# A nanobody against a DUF3168 domain protein

The surface this nanobody covers is built around a protruding loop of a DUF3168 domain-containing protein from an unclassified Symbiopectobacterium, with a helix to one side and a sheet alongside.

Target: MTETDIHPLIAGIANGNVYPYIIPLNSEGEPAISPPWVVFSFVSQLSADVLCGPAETTSSVQFDIYAKTIAQARDIRSAVIAAVSPLAPAHQMLTQEFDTETALYRATAELQFID

Starting nanobody: QVQLQESGGGLVQAGGSLRLSCAASGNTSPILFMGWYRQAPGKERELVASIFHFFATAYADSVKGRFTISRDNAKNTVYLQMNSLKPEDTAVYYCAAVRLDPNHRIILGKKKPLYWGQGTQVTVSS

Co-folded model of the target and the binder:
Amino acid sequence: MTETDIHPLIAGIANGNVYPYIIPLNSEGEPAISPPWVVFSFVSQLSADVLCGPAETTSSVQFDIYAKTIAQARDIRSAVIAAVSPLAPAHQMLTQEFDTETALYRATAELQFID
Amino acid sequence: QVQLQESGGGLVQAGGSLRLSCAASGNTSPILFMGWYRQAPGKERELVASIFHFFATAYADSVKGRFTISRDNAKNTVYLQMNSLKPEDTAVYYCAAVRLDPNHRIILGKKKPLYWGQGTQVTVSS
Repeated sequence: MTETDIHPLIAGIANGNVYPYIIPLNSEGEPAISPPWVVFSFVSQLSADVLCGPAETTSSVQFDIYAKTIAQARDIRSAVIAAVSPLAPAHQMLTQEFDTETALYRATAELQFID
Repeated sequence: QVQLQESGGGLVQAGGSLRLSCAASGNTSPILFMGWYRQAPGKERELVASIFHFFATAYADSVKGRFTISRDNAKNTVYLQMNSLKPEDTAVYYCAAVRLDPNHRIILGKKKPLYWGQGTQVTVSS
């Protein structure tokens, strides 16, 4: 599983502000777009042997939603989770915090995808 | 250390086309973001086009439909195809890149250091 399996499913969320790993930057190295936005990243991939059938690969993908309010961040996170449901994710972990560096709320979902 | 070298600038008449190239050298893997910026005389440097992880693209509204960014990973080169050029496109064009941070959460706090090319002049005459 790669970034091109995820991006098409969520590309319309947050008014199209969905990017792998990094968002557009201005010349100062700061965000060149306005919230809300979604960043997703593959944080680990683990392969396991199986006795019956092909080897399984578990990909852990983290989705970070940045927004001006926690309610908007959580709503967009729910939309992301719904949009990736065709990939049958397992083991979701949800967190949220205020990111002082951006002055935005961050809602995070880490999902596991087995293929 | 990443070094970026732009080429392909020049003088062109309005309605014409140019193709800019940005060749990356040095420790170029993995570069996850490359962008084209421009600075007109007396103006701030602005993001024009960007490419993320070799597939996702973004454009400034002023260039949508006229400019196309693309990447040749085999040559570590990013291109900006500029069509239907206008005098307002006259600027120094800079290429910039961000390398993958080991934490890959570049936006989680601090402004990020961009590696810059030297710039290439584009002049569009009427």

Numbering runs sequentially along each chain, with no antibody scheme. The nanobody's CDR2 lies between the target's helix (E3, T4, H7) and residues Y19 to P24, its framework meets target L25 to S27, and CDR3 spans loop and sheet. All structures are predicted, and each effect comes from comparing computed interfaces, not from measurement. Each trial mutates the template, the best nanobody so far.

## CDR3 along the loop and sheet

Trial 1, L108K, replaces a leucine resting against target Y66. When it is applied, binding should persist essentially unchanged. The lysine only grazes target T102, so the Y66 contact seems dispensable.

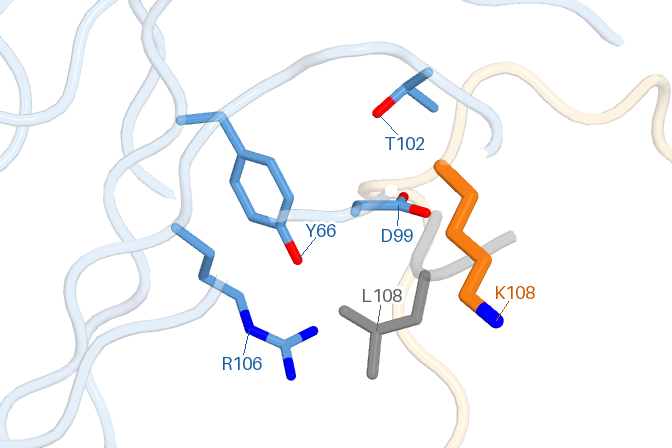
L108K near target Y66, D99, T102 and R106, with the old side chain gray, the new one orange and target residues blue. In every panel, a dashed line is a polar contact in that particular model; the text counts only contacts that most of the models share.

Trial 2 combines V98R, at a valine touching target I22, with L108I, at the leucine beside Y66. Binding is presumably much reduced. R98 reaches target I22 and L25, and I108 meets I23, W37 and T102, but the nanobody's K112 loses its backbone hydrogen bond to target G29. Placing a long, charged side chain among hydrophobic ones may be the cost, though neither mutation is tested alone.

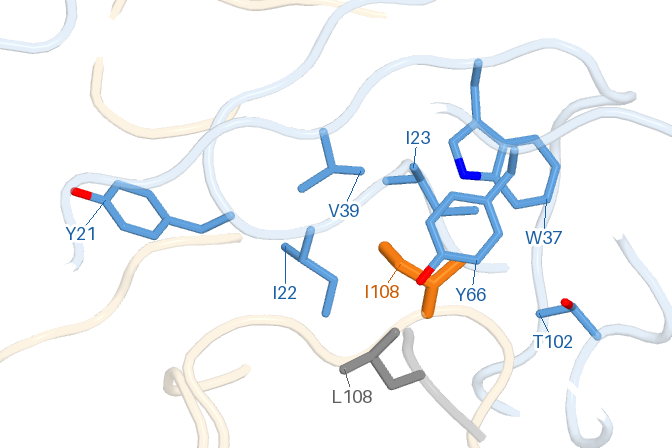
L108I among target I23, W37, Y66 and T102.

Trial 3, H104Y, changes a residue with no lasting target contact. Predicted affinity comes out about even with the template's. The tyrosine finds no partner either, which probably explains the indifference.

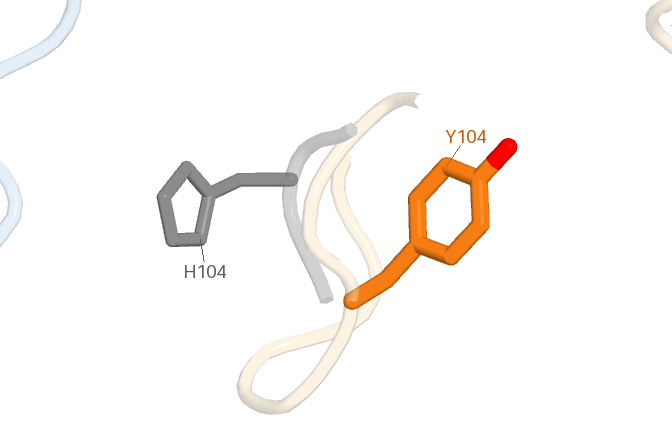
H104Y, with the old nanobody laid onto the new pose and no target residue close enough to draw.

## CDR2 between helix and loop

Trial 4 pairs F55L with V98T. F55 covers target E3, T4, H7 and P20, while V98 touches I22. In their presence, modelled binding appears diminished. L55 no longer reaches H7, and T98 only brushes I22. A smaller side chain at one site and a more polar one at the other could each weaken the packing.

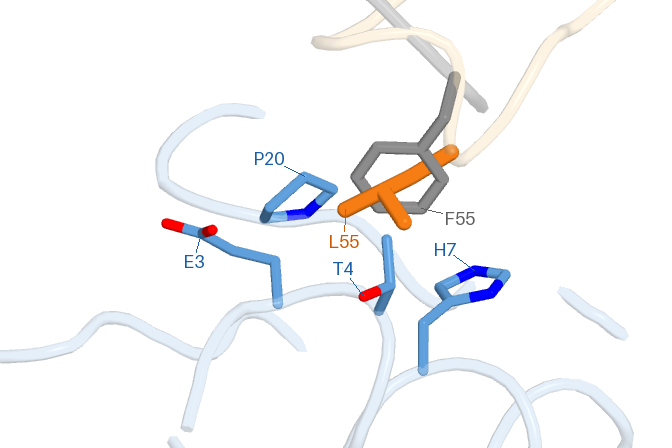
F55L beside target E3, T4, H7 and P20.

Trial 5, F52D, replaces a ring nestled against target Y19, P20, I22, I23 and P24. The model estimates that binding falls sharply. It cannot place the nanobody with confidence, so the new contacts are unknown, but a short carboxylate is probably a poor match for this nonpolar patch.

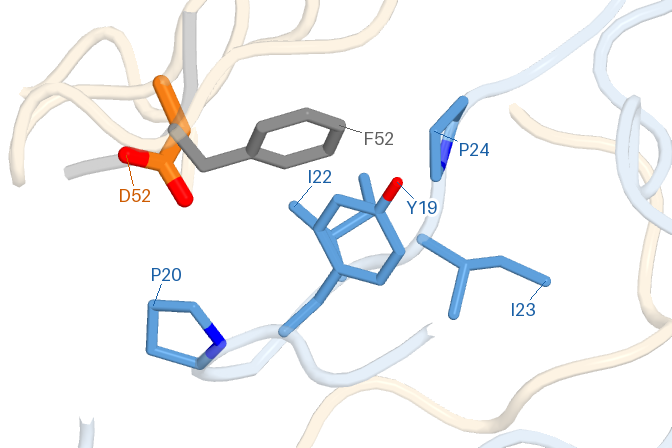
F52D with target Y19, P20, I22, I23 and P24.

Trial 6 brings T28I, at a CDR1 residue without steady target contact, and A58Y, at an alanine just skimming target Y19 and P24. When both are applied, binding should strengthen, and the pair enters the template. I28 stays clear of the target, while Y58 lies against Y19, P24 and I33. That added hydrophobic cover is the likelier explanation, although it is not isolated.

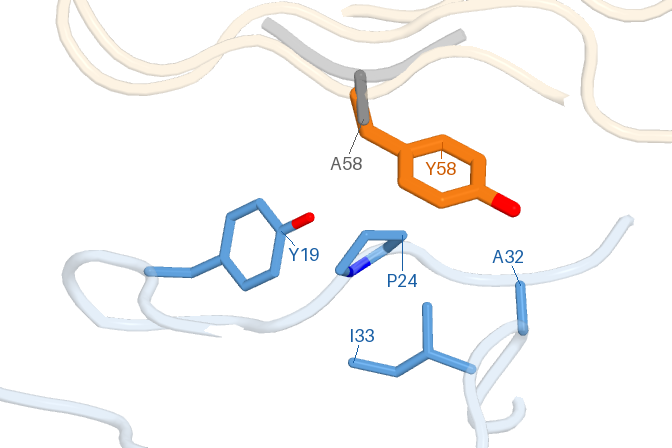
A58Y beside target Y19, P24, A32 and I33.

## The far end of CDR3

Trial 7 applies K110N and K112A. K110 lightly touches target G29 and E101, while K112 leans on L25 and forms a backbone-to-backbone hydrogen bond with G29. Binding is presumably maintained. N110 still brushes G29, and A112 gives up L25 but keeps the hydrogen bond, suggesting that neither lysine side chain contributes much.

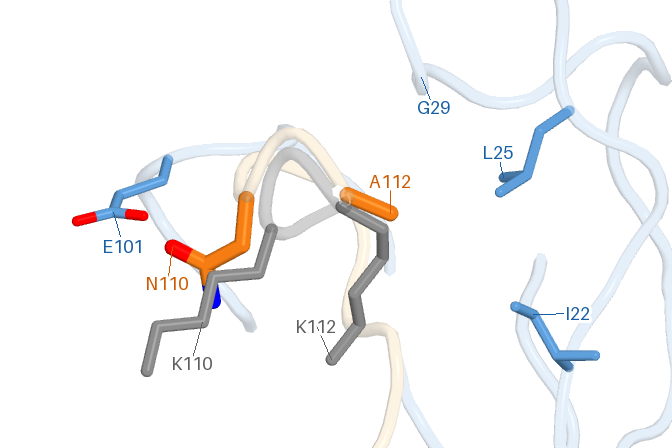
K112A and K110N near target I22, L25, G29 and E101.

Trial 8 tries K112S, at the same lysine, with L114T, at a leucine grazing target N26 and G29. Predicted affinity comes out behind the template's. The G29 hydrogen bond is gone, T114 drifts out of contact, and the nanobody's E44 approaches the like-charged target E28. Since alanine is tolerated at 112, side-chain shortening there is an unlikely cause; the lost bond or the changes at 114 and 44 may matter more.

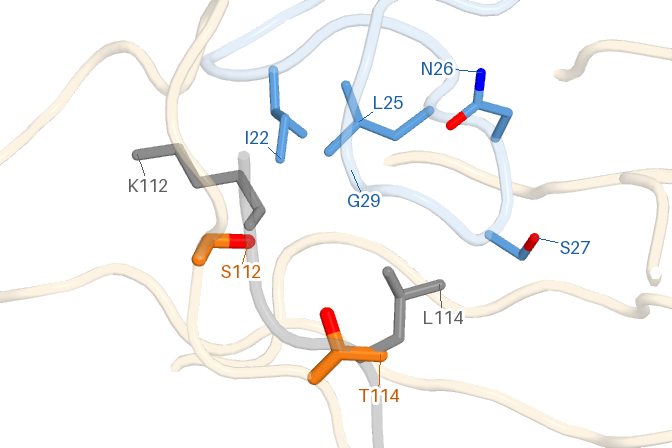
K112S and L114T near target L25, N26, S27 and G29.

## The Y19 to P24 stretch and its surroundings

Trial 9 combines F52D and F55G, removing the rings that cover this target stretch and the adjoining helix. Modelled binding appears diminished. D52 scarcely reaches target P20, G55 makes no stable contact, and the nanobody's H53 loses its hydrogen bond to target E3. Its F54 moves against target E3, P20 and Y21, perhaps a partial substitute, which could explain a milder drop than F52D alone causes on the earlier template.

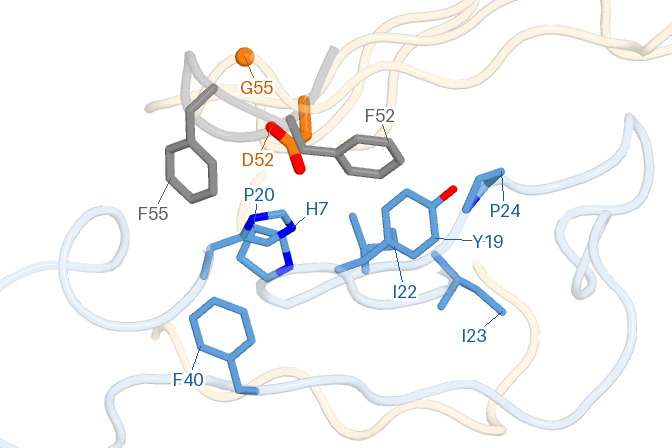
F52D and F55G with target H7, Y19, P20, I22, I23 and P24.

Trial 10 joins A56H, at an alanine touching target P20, with G109S, at a glycine skimming target P31, E101 and T102. The model estimates weaker binding. Yet H56 contacts target H7, Y19 and P20 and hydrogen-bonds to H7 and the V18 backbone, while S109 merely grazes E101. These contacts do not explain the loss, and either mutation could be responsible.

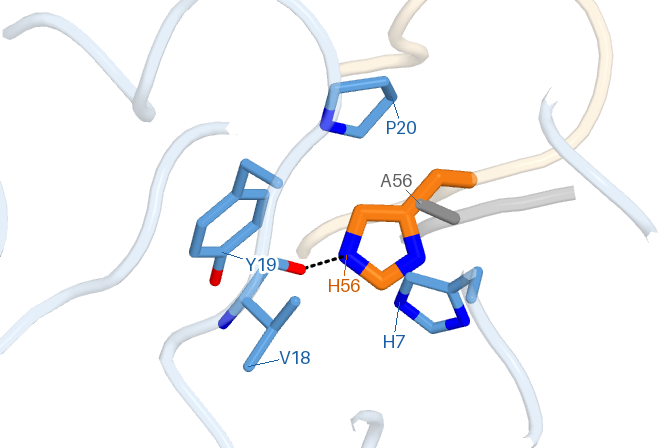
A56H beside target H7, V18, Y19 and P20.

Trial 11 makes R105K and I106S. In this template R105 only brushes target Q62, and I106 rests on Y21. With both applied, binding should stay about the same. Neither new residue holds a contact, but the nanobody's I107 settles against target I22 and may compensate.

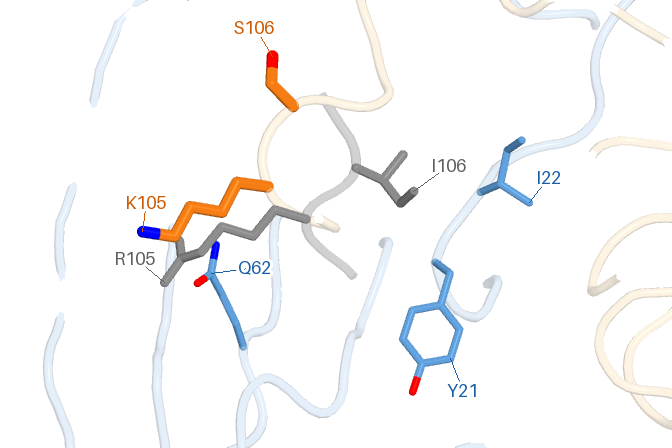
R105K and I106S near target Y21, I22 and Q62.

Trial 12, A56V, changes only the alanine touching target P20. Binding is presumably enhanced, and V56 joins the template. Valine contacts target H7, Y19 and P20, as histidine does, but without the hydrogen bonds. A compact, nonpolar side chain appears to fill this corner well.

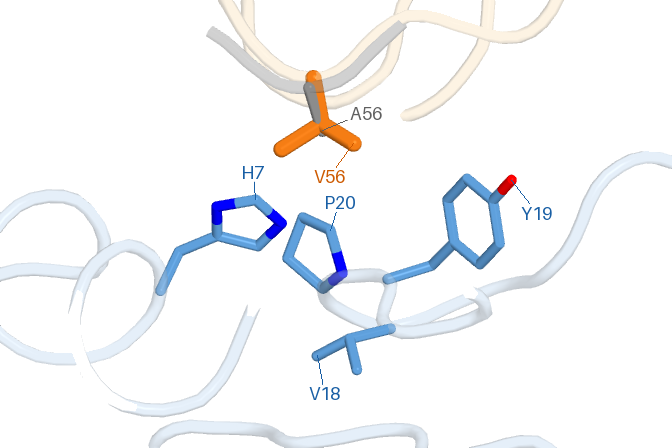
A56V beside target H7, V18, Y19 and P20.

Trial 13 couples F52R, at the ring covering target Y19 to P24, with L114R, at the leucine skimming N26, S27 and G29. Predicted affinity comes out far behind the template's. R52 keeps most of the ring's partners and hydrogen-bonds to the backbone of target I22 and I23, while R114 makes no steady contact. The nanobody's H53 and R45 lose hydrogen bonds to target E3 and S27. As with aspartate, charge at 52 probably suits the patch badly, though L114R may contribute.

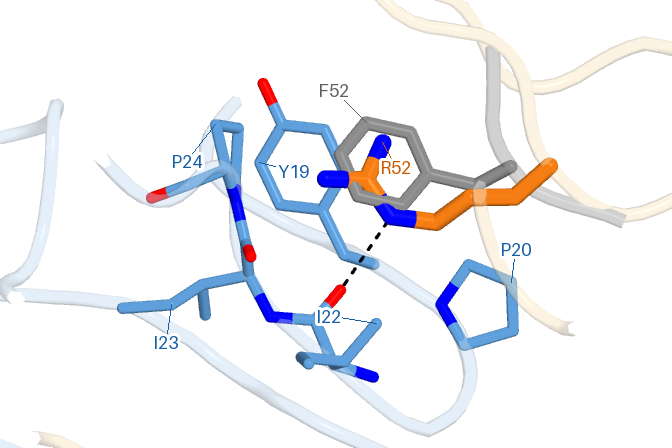
F52R against target Y19, P20, I22, I23 and P24.

Trial 14, Y58F, removes the hydroxyl from a ring now resting on target P24 and I33. Modelled binding appears unaffected, and the template keeps its tyrosine. F58 covers target Y19, P24 and I33, so the ring apparently suffices.

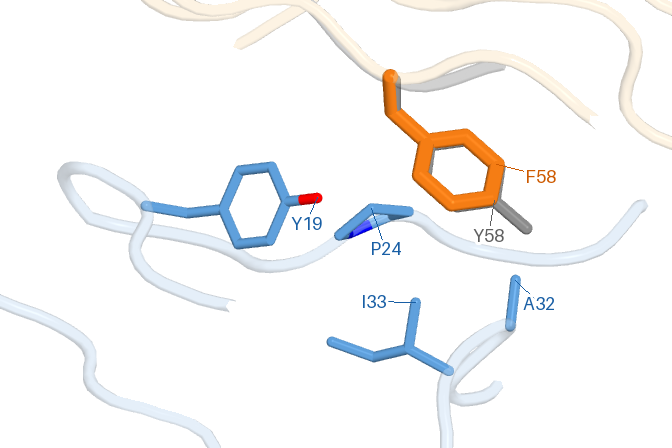
Y58F beside target Y19, P24, A32 and I33.

## CDR3 at the edges of the site

Trial 15 introduces G109R and K112Y. G109 skims target D99, E101 and T102, while K112 touches L25 and bonds to the G29 backbone. The model estimates stronger binding, and both mutations enter the template. Y112 keeps that bond and spans target I22 and L25, and the nanobody's L114 settles onto S27 and G29. R109 only brushes E101, so aromatic packing is the more plausible reason, though the two are not separated.

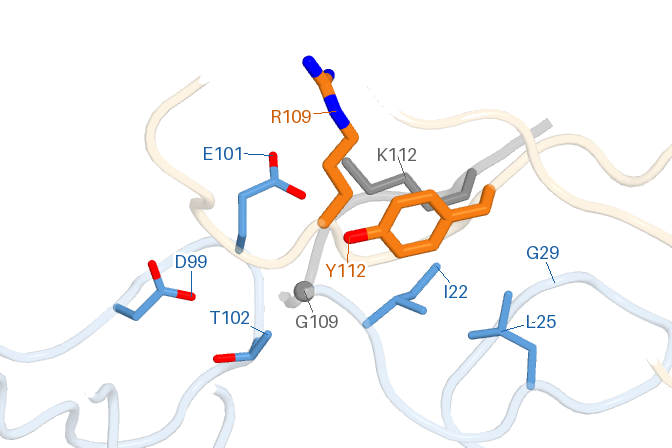
K112Y and G109R near target I22, L25, G29, D99, E101 and T102.

Trial 16, P102V, replaces a proline in faint contact with target F42. Binding should remain much as it is, and the template stands. The valine makes no stable contact, so this position seems peripheral.

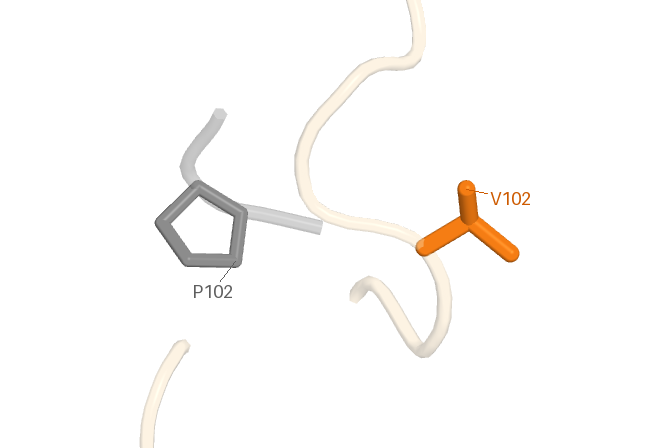
P102V, with the old nanobody laid onto the new pose and no target residue close enough to draw.

## What this target wants

The best design carries T28I, A56V, A58Y, G109R and K112Y. Its interface is confidently modelled, and it is predicted to bind far better than the starting nanobody.

Final nanobody: QVQLQESGGGLVQAGGSLRLSCAASGNISPILFMGWYRQAPGKERELVASIFHFFVTYYADSVKGRFTISRDNAKNTVYLQMNSLKPEDTAVYYCAAVRLDPNHRIILRKKYPLYWGQGTQVTVSS

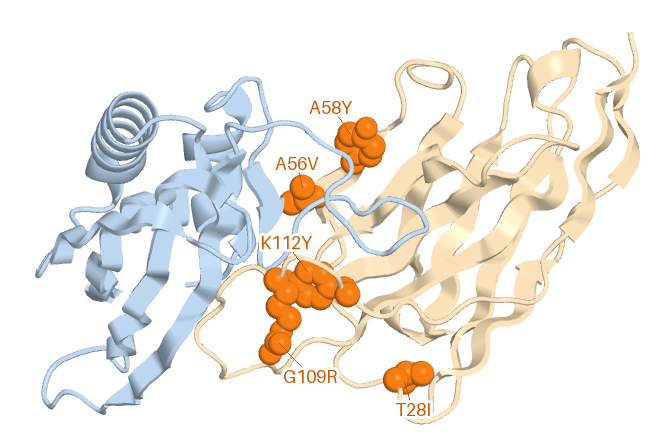
The final complex, with the target pale blue, the nanobody pale orange and side chains that differ from the start as orange spheres.

The predictions favor nonpolar cover over target Y19 to L25. On the nanobody, that means phenylalanine at 52 in the middle of the patch, phenylalanine at 55 against the helix, a compact valine at 56, and either tyrosine or phenylalanine at 58. With less certainty, they favor valine at 98, leucine at 114 and tyrosine at 112, with its backbone bond to target G29 intact. The nanobody's Y37, R45 and H53, never mutated, supply hydrogen bonds to target L25, S27 and E3.

Nanobody positions 102, 104 to 106, 108 and 110 tolerate at least some change without predicted gain. The predictions argue most strongly against charge at 52 and, more tentatively, against arginine at 98 or a smaller residue at 55. New hydrogen bonds are no guarantee: the variants that add them at 52 and 56 are both predicted to bind more weakly.